Nanobody substitutions against a Chloroflexota nuclease domain protein

The target is the Phage-Barnase-EndoU-ColicinE5/D-RelE like nuclease 2 domain-containing protein from Chloroflexota.

Target sequence: MVLNEGDGPRRFVDERGNEVRLSDERLRHILRRHPEMAFQAHRFAETLAEPDAIAPSRSRPAVRLYYRLYPDLRGRNRYVCIVVKQERGYSFILTAYLDRRIKEE

Starting nanobody, numbered sequentially along the chain: EVQLVESGGGLVQPGGSLTLSCAASGSGFETYIAAWYRQAPGKKRELVAGIYHDIVLGYADSVKGRFTISRDNAKNSVYLQMNSLRAEDTAVYYCAVRGFLRPGDTHWGQGTLVTVSS

Every structure and every effect on binding described here is computed, not measured.

1. The first design makes Y52->H in the binder's CDR2 and R98->Y in its CDR3. Y52 hydrogen-bonds to target R10 and D24 and lies against L27, R28 and L31, while binder R98 bonds to the backbone of target A38. The pair ranks far lower than the start. No reliable binding pose emerges, so the loss cannot be assigned to either substitution.

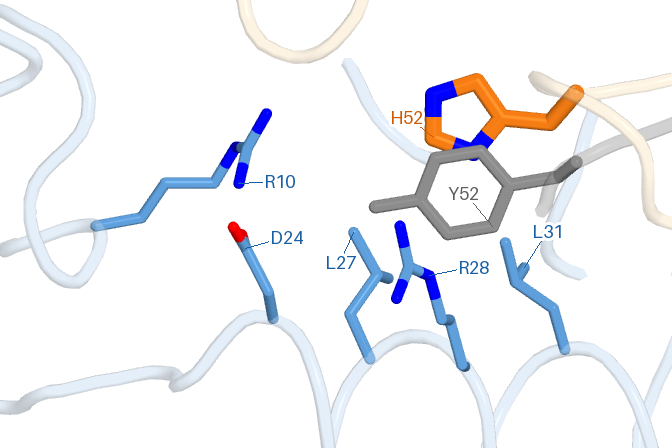
Y52->H beside target R10, D24, L27, R28 and L31, with the old side chain gray, the new one orange and target residues blue. In every panel, a dashed line is a polar contact in that particular model; only those that persist from model to model count as bonds in the text.

2. T31->V changes a CDR1 residue that grazes target G6, D7 and R10, and D54->S replaces a CDR2 aspartate salt-bridged to target R32. This is predicted to be very harmful. The model finds no convincing placement, possibly because the charge pairing is gone.

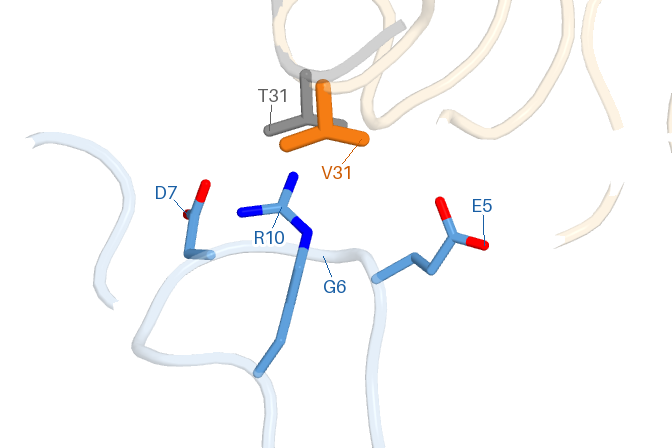
T31->V overlaid on the earlier pose, near target E5, G6, D7 and R10.

3. T31->E alters the same light contact, while Y52->N removes the ring lying against target L27, R28 and L31. The design comes out far behind the start in the prediction. Its pose is uncertain too, and with Y52 replaced in two poor designs, the tyrosine may matter.

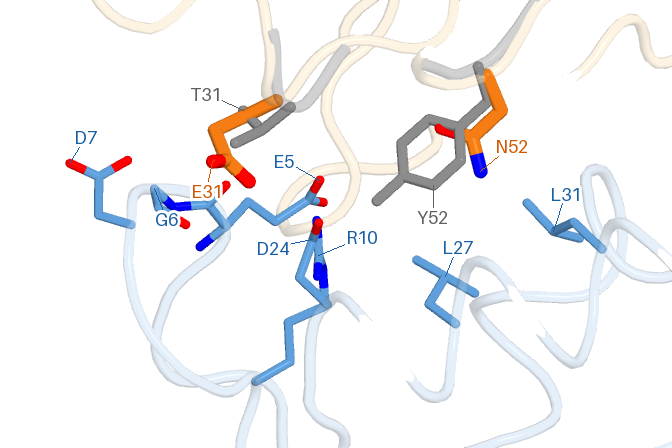
Y52->N and T31->E overlaid on the earlier pose, near target D7, R10, D24, L27 and L31.

4. H53->Q in CDR2 comes with L101->W in CDR3. H53 bonds to target D24 and touches R28; L101 contacts target V2, E5, R10, F12 and A41. The result ranks far higher and becomes the running best. Q53 hydrogen-bonds to target R28, which also gains a salt bridge from binder D54, and W101 rests on target R10, F12 and A41. The broad indole, the rearranged polar contacts or both could be responsible.

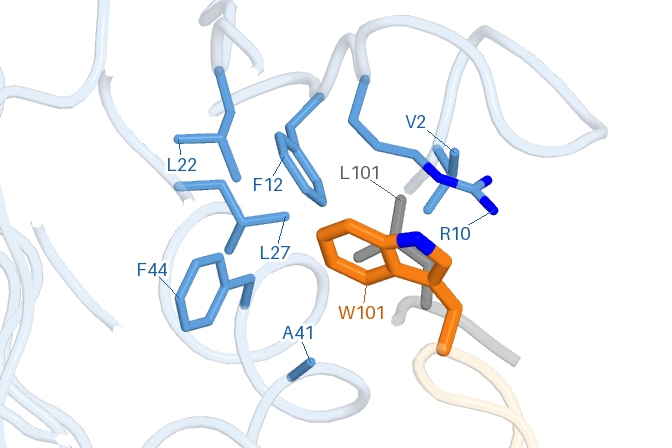
L101->W among target R10, F12, L22, L27, A41 and F44.

5. Next are Y52->N and F100->L. Y52 now leans on target L31, and F100, in CDR3, covers target L27, L31, A38 and A41. By the score, the design is far inferior to the running best. N52 still reaches target L31, but L100 does not, and Q53 loses its bond to target R28. Removing both rings probably thins the packing.

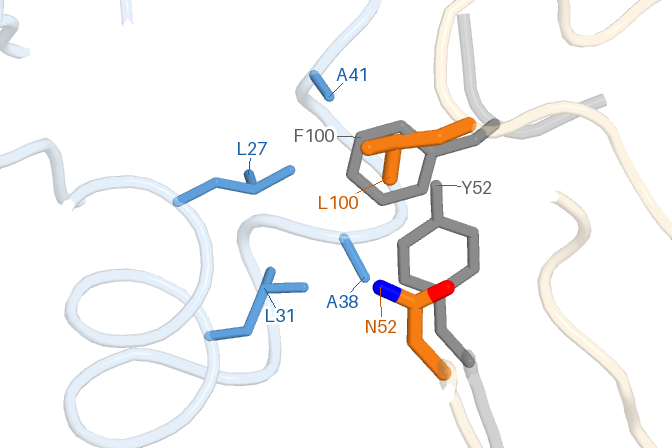
F100->L and Y52->N with target L27, L31, A38 and A41.

6. R98->I replaces an arginine that now touches target F39 and bonds to its backbone, and W101->F changes the ring on target R10, F12 and A41. Together they rank lower. Both new residues keep those packing partners, so the cost may lie in the smaller ring or the missing hydrogen bond.

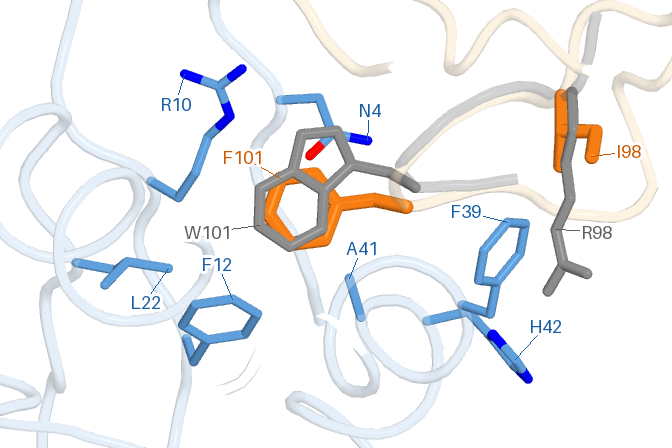
W101->F and R98->I near target R10, F12, F39, A41 and H42.

7. W101->D swaps that same indole for an acid, and P103->S replaces a CDR3 proline resting on target H42. The prediction puts this far behind. The binder shifts, D101 only skims target R10 and F12, and S103 makes no lasting contact. A short, charged side chain likely suits this largely nonpolar patch poorly, despite the nearby arginine.

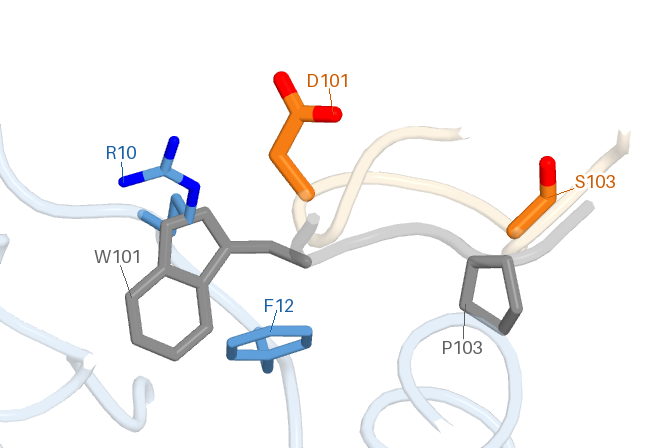
W101->D and P103->S near target R10 and F12, with the old binder overlaid on the new pose.

8. D54->Y removes the salt bridge to target R28, and F100->V shrinks the residue covering target L27, L31, A38 and A41. The pair is predicted to be harmless but no real gain, so design 4 remains the running best. Y54 has no stable partner and V100 makes only glancing contact, while W101 gains target F44. That added packing may offset the losses.

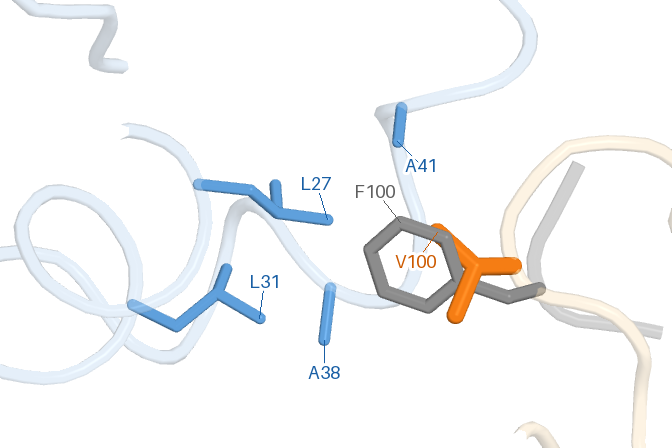
F100->V facing target L27, L31, A38 and A41.

9. F100->I alone replaces the ring on that same nonpolar surface. It comes out ahead in the prediction and is carried forward. I100 keeps target A38 and A41, W101 extends to target L27 and F44, and R98 gains a hydrogen bond to target H42. A more compact neighbour plausibly lets the tryptophan settle in further.

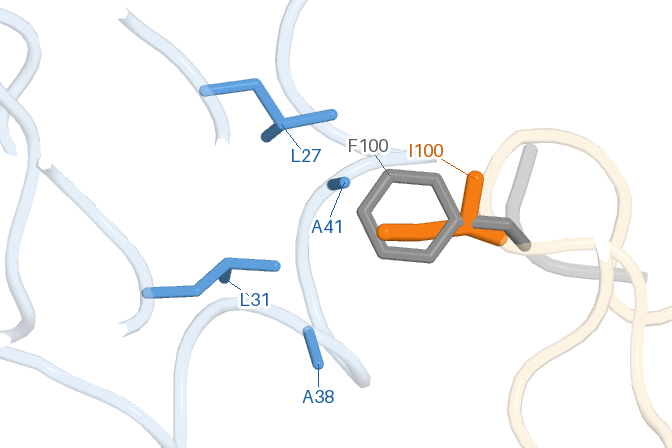
F100->I facing target L27, L31, A38 and A41.

10. R98->M changes the residue bonded to target F39 and H42, and W101->N the one now contacting target R10, F12, L22, L27, A41 and F44. This ranks far lower. In a shifted pose, M98 touches target F39 and N101 retains only target R10. Leaving the hydrophobic patch uncovered is the likeliest cost.

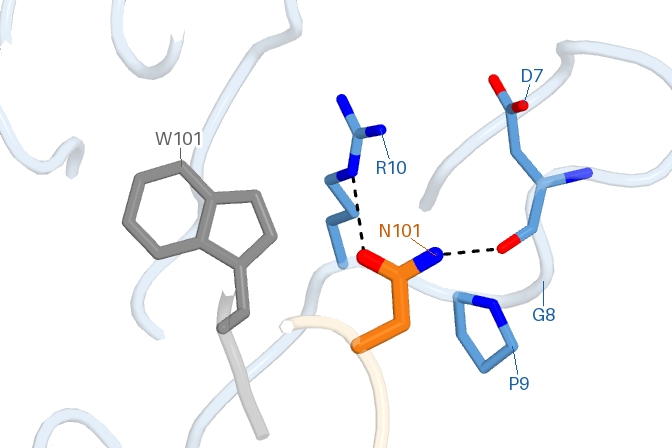
W101->N near target D7, G8, P9 and R10, with the old binder overlaid on the new pose.

11. I55->V trims a CDR2 residue lying across target R28, L31 and R32. It ranks about level and is not kept. V55 has the same partners, and binder L57 picks up target L31, so the extra carbon seems dispensable.

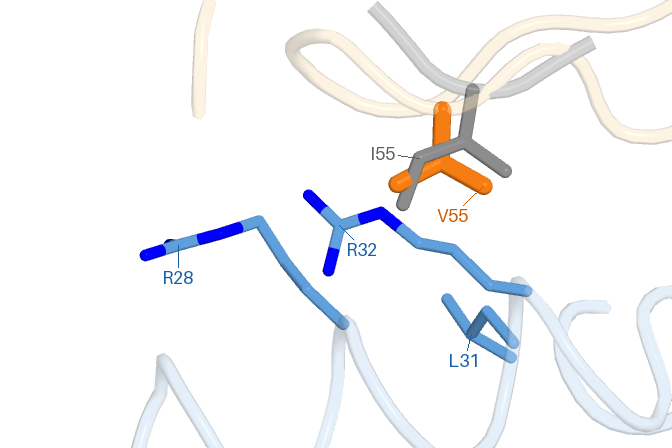
I55->V against target R28, L31 and R32.

12. L57->M alters a CDR2 contact with target P35 and A38, while I100->V shortens the residue on target A38 and A41. The design is inferior by the score. M57 adds target F39, but V100 merely brushes the surface. Looser packing at binder position 100, or methionine's flexibility, may outweigh the new contact.

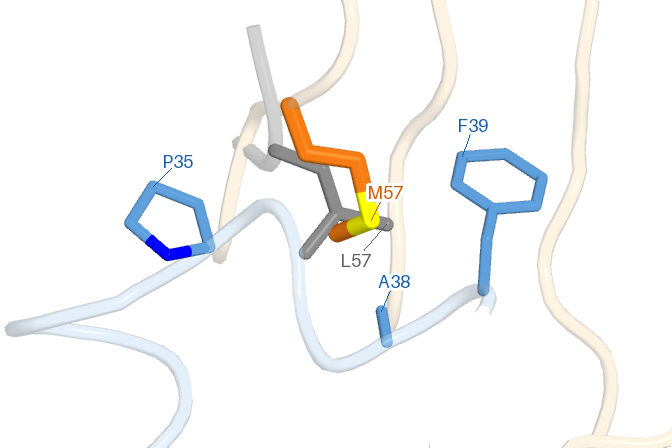
L57->M beside target P35, A38 and F39.

13. Y52->D alone puts a carboxylate where the ring meets target L31. It is predicted to be very harmful. No dependable pose remains, which suggests that this position needs bulk against the helix and tolerates a small charged group badly.

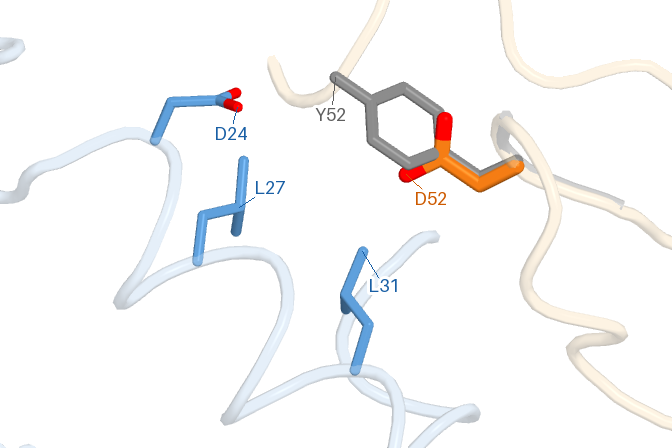
Y52->D overlaid on the earlier pose, near target D24, L27 and L31.

14. Y52->L and R98->L put leucines at the contact with target L31 and at the bonds to target F39 and H42, respectively. The design ranks lower. The binder moves: L52 meets target L3, L98 hardly reaches target F39, and I100 leaves target A38 and A41. Hydrophobicity alone may not replace the tyrosine's shape, though the second substitution clouds that reading.

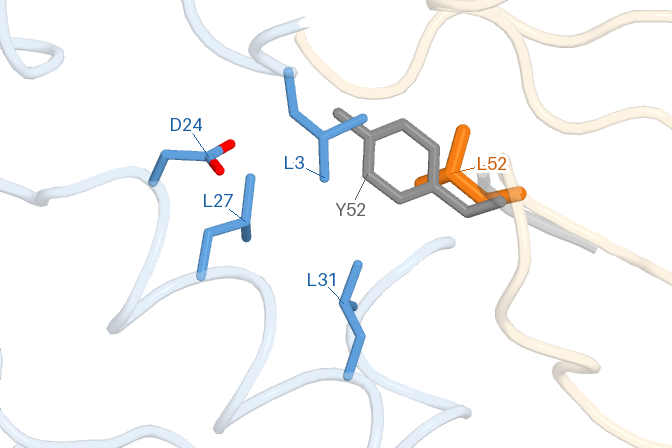
Y52->L with target L3, D24, L27 and L31.

15. I33->L changes a CDR1 residue on target A38 and F39, and W101->F reduces the ring in the patch around target F12 and F44. This comes out behind in the prediction. Both positions keep their partners, but R98 loses target F39 and H42. Phenylalanine at 101 also featured in design 6, hinting that the larger indole fits better, although neither design isolates it.

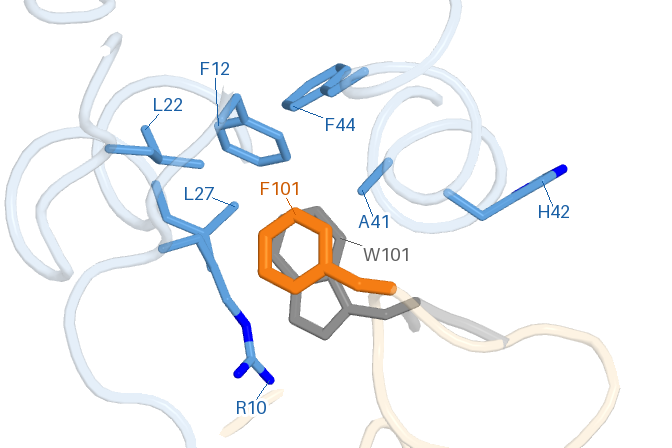
W101->F among target R10, F12, L22, L27, A41 and F44.

16. L57->F enlarges the side chain on target P35 and A38. The substitution is predicted to be harmful. F57 trades target P35 for F39, and I100 loses target A38, so the ring may be nudging nearby packing out of place.

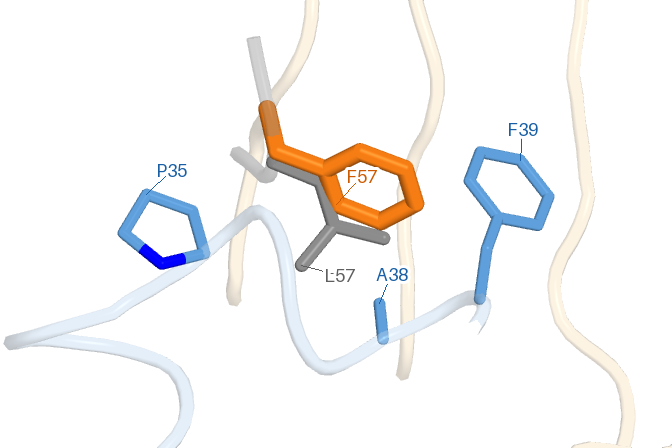
L57->F beside target P35, A38 and F39.

17. R98->I removes the arginine bonded to target F39 and H42, and R102->N replaces a CDR3 arginine with no persistent contact. The design is superior by the score and becomes the running best. I98 just grazes target F39, as N102 does target H42, so these contacts do not explain the gain. Since R98->I is tolerated here, W101->F looks the likelier cost in design 6, though the backgrounds differ.

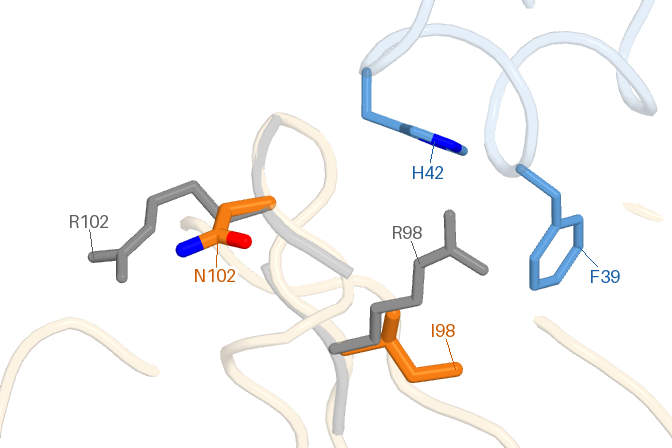
R98->I and R102->N near target F39 and H42.

18. I33->W enlarges the residue on target A38 and F39, and L57->M replaces the leucine now spanning target P35, A38 and F39. The pair ranks far lower. Both new side chains reach target L31, but M57 gives up target P35 and F39, and I100 loses target A38. The bulky indole may crowd its neighbours.

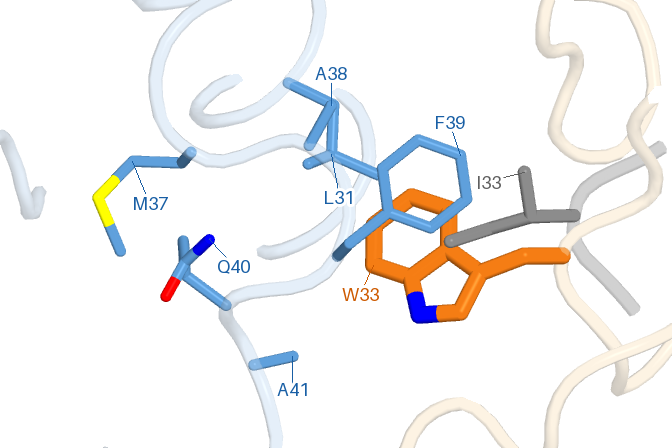
I33->W near target L31, A38, F39 and A41.

The overall best is design 17, which carries H53->Q, R98->I, F100->I, L101->W and R102->N. It ranks far higher than the start, and its interface is predicted with confidence.

Final sequence: EVQLVESGGGLVQPGGSLTLSCAASGSGFETYIAAWYRQAPGKKRELVAGIYQDIVLGYADSVKGRFTISRDNAKNSVYLQMNSLRAEDTAVYYCAVIGIWNPGDTHWGQGTLVTVSS

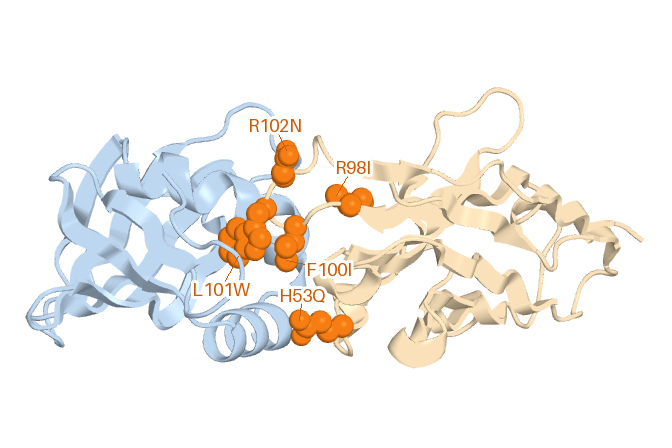
The whole final complex, with the target pale blue, the binder pale orange and side chains that differ from the start as orange spheres.

Against this target, the predictions favor a hydrophobic centre with a polar edge. In CDR3, that means tryptophan at binder position 101, covering target R10, F12, L22, L27, A41 and F44. Beside it, isoleucine is preferred to phenylalanine at 100, where it touches target A38 and makes a backbone-to-backbone hydrogen bond with target H42. Binder P103 also rests on that histidine. Neutral I98 and N102 are favored as a pair over the arginines, for unclear reasons.

In CDR2, the predictions favor Y52 against target L27 and L31, and isoleucine or valine at 55. Binder Q53 hydrogen-bonds to target R28, and D54 pairs with target R28 and R32, although one design loses that acid at no net cost. Medium aliphatic side chains at binder positions 33 and 57 suit the surface around target A38 and F39, with framework L47 also touching F39.

The predictions argue against small polar or acidic residues at binder positions 52 and 101, and against phenylalanine at 57. Tryptophan at 33 also looks best avoided, though it appears only alongside another substitution.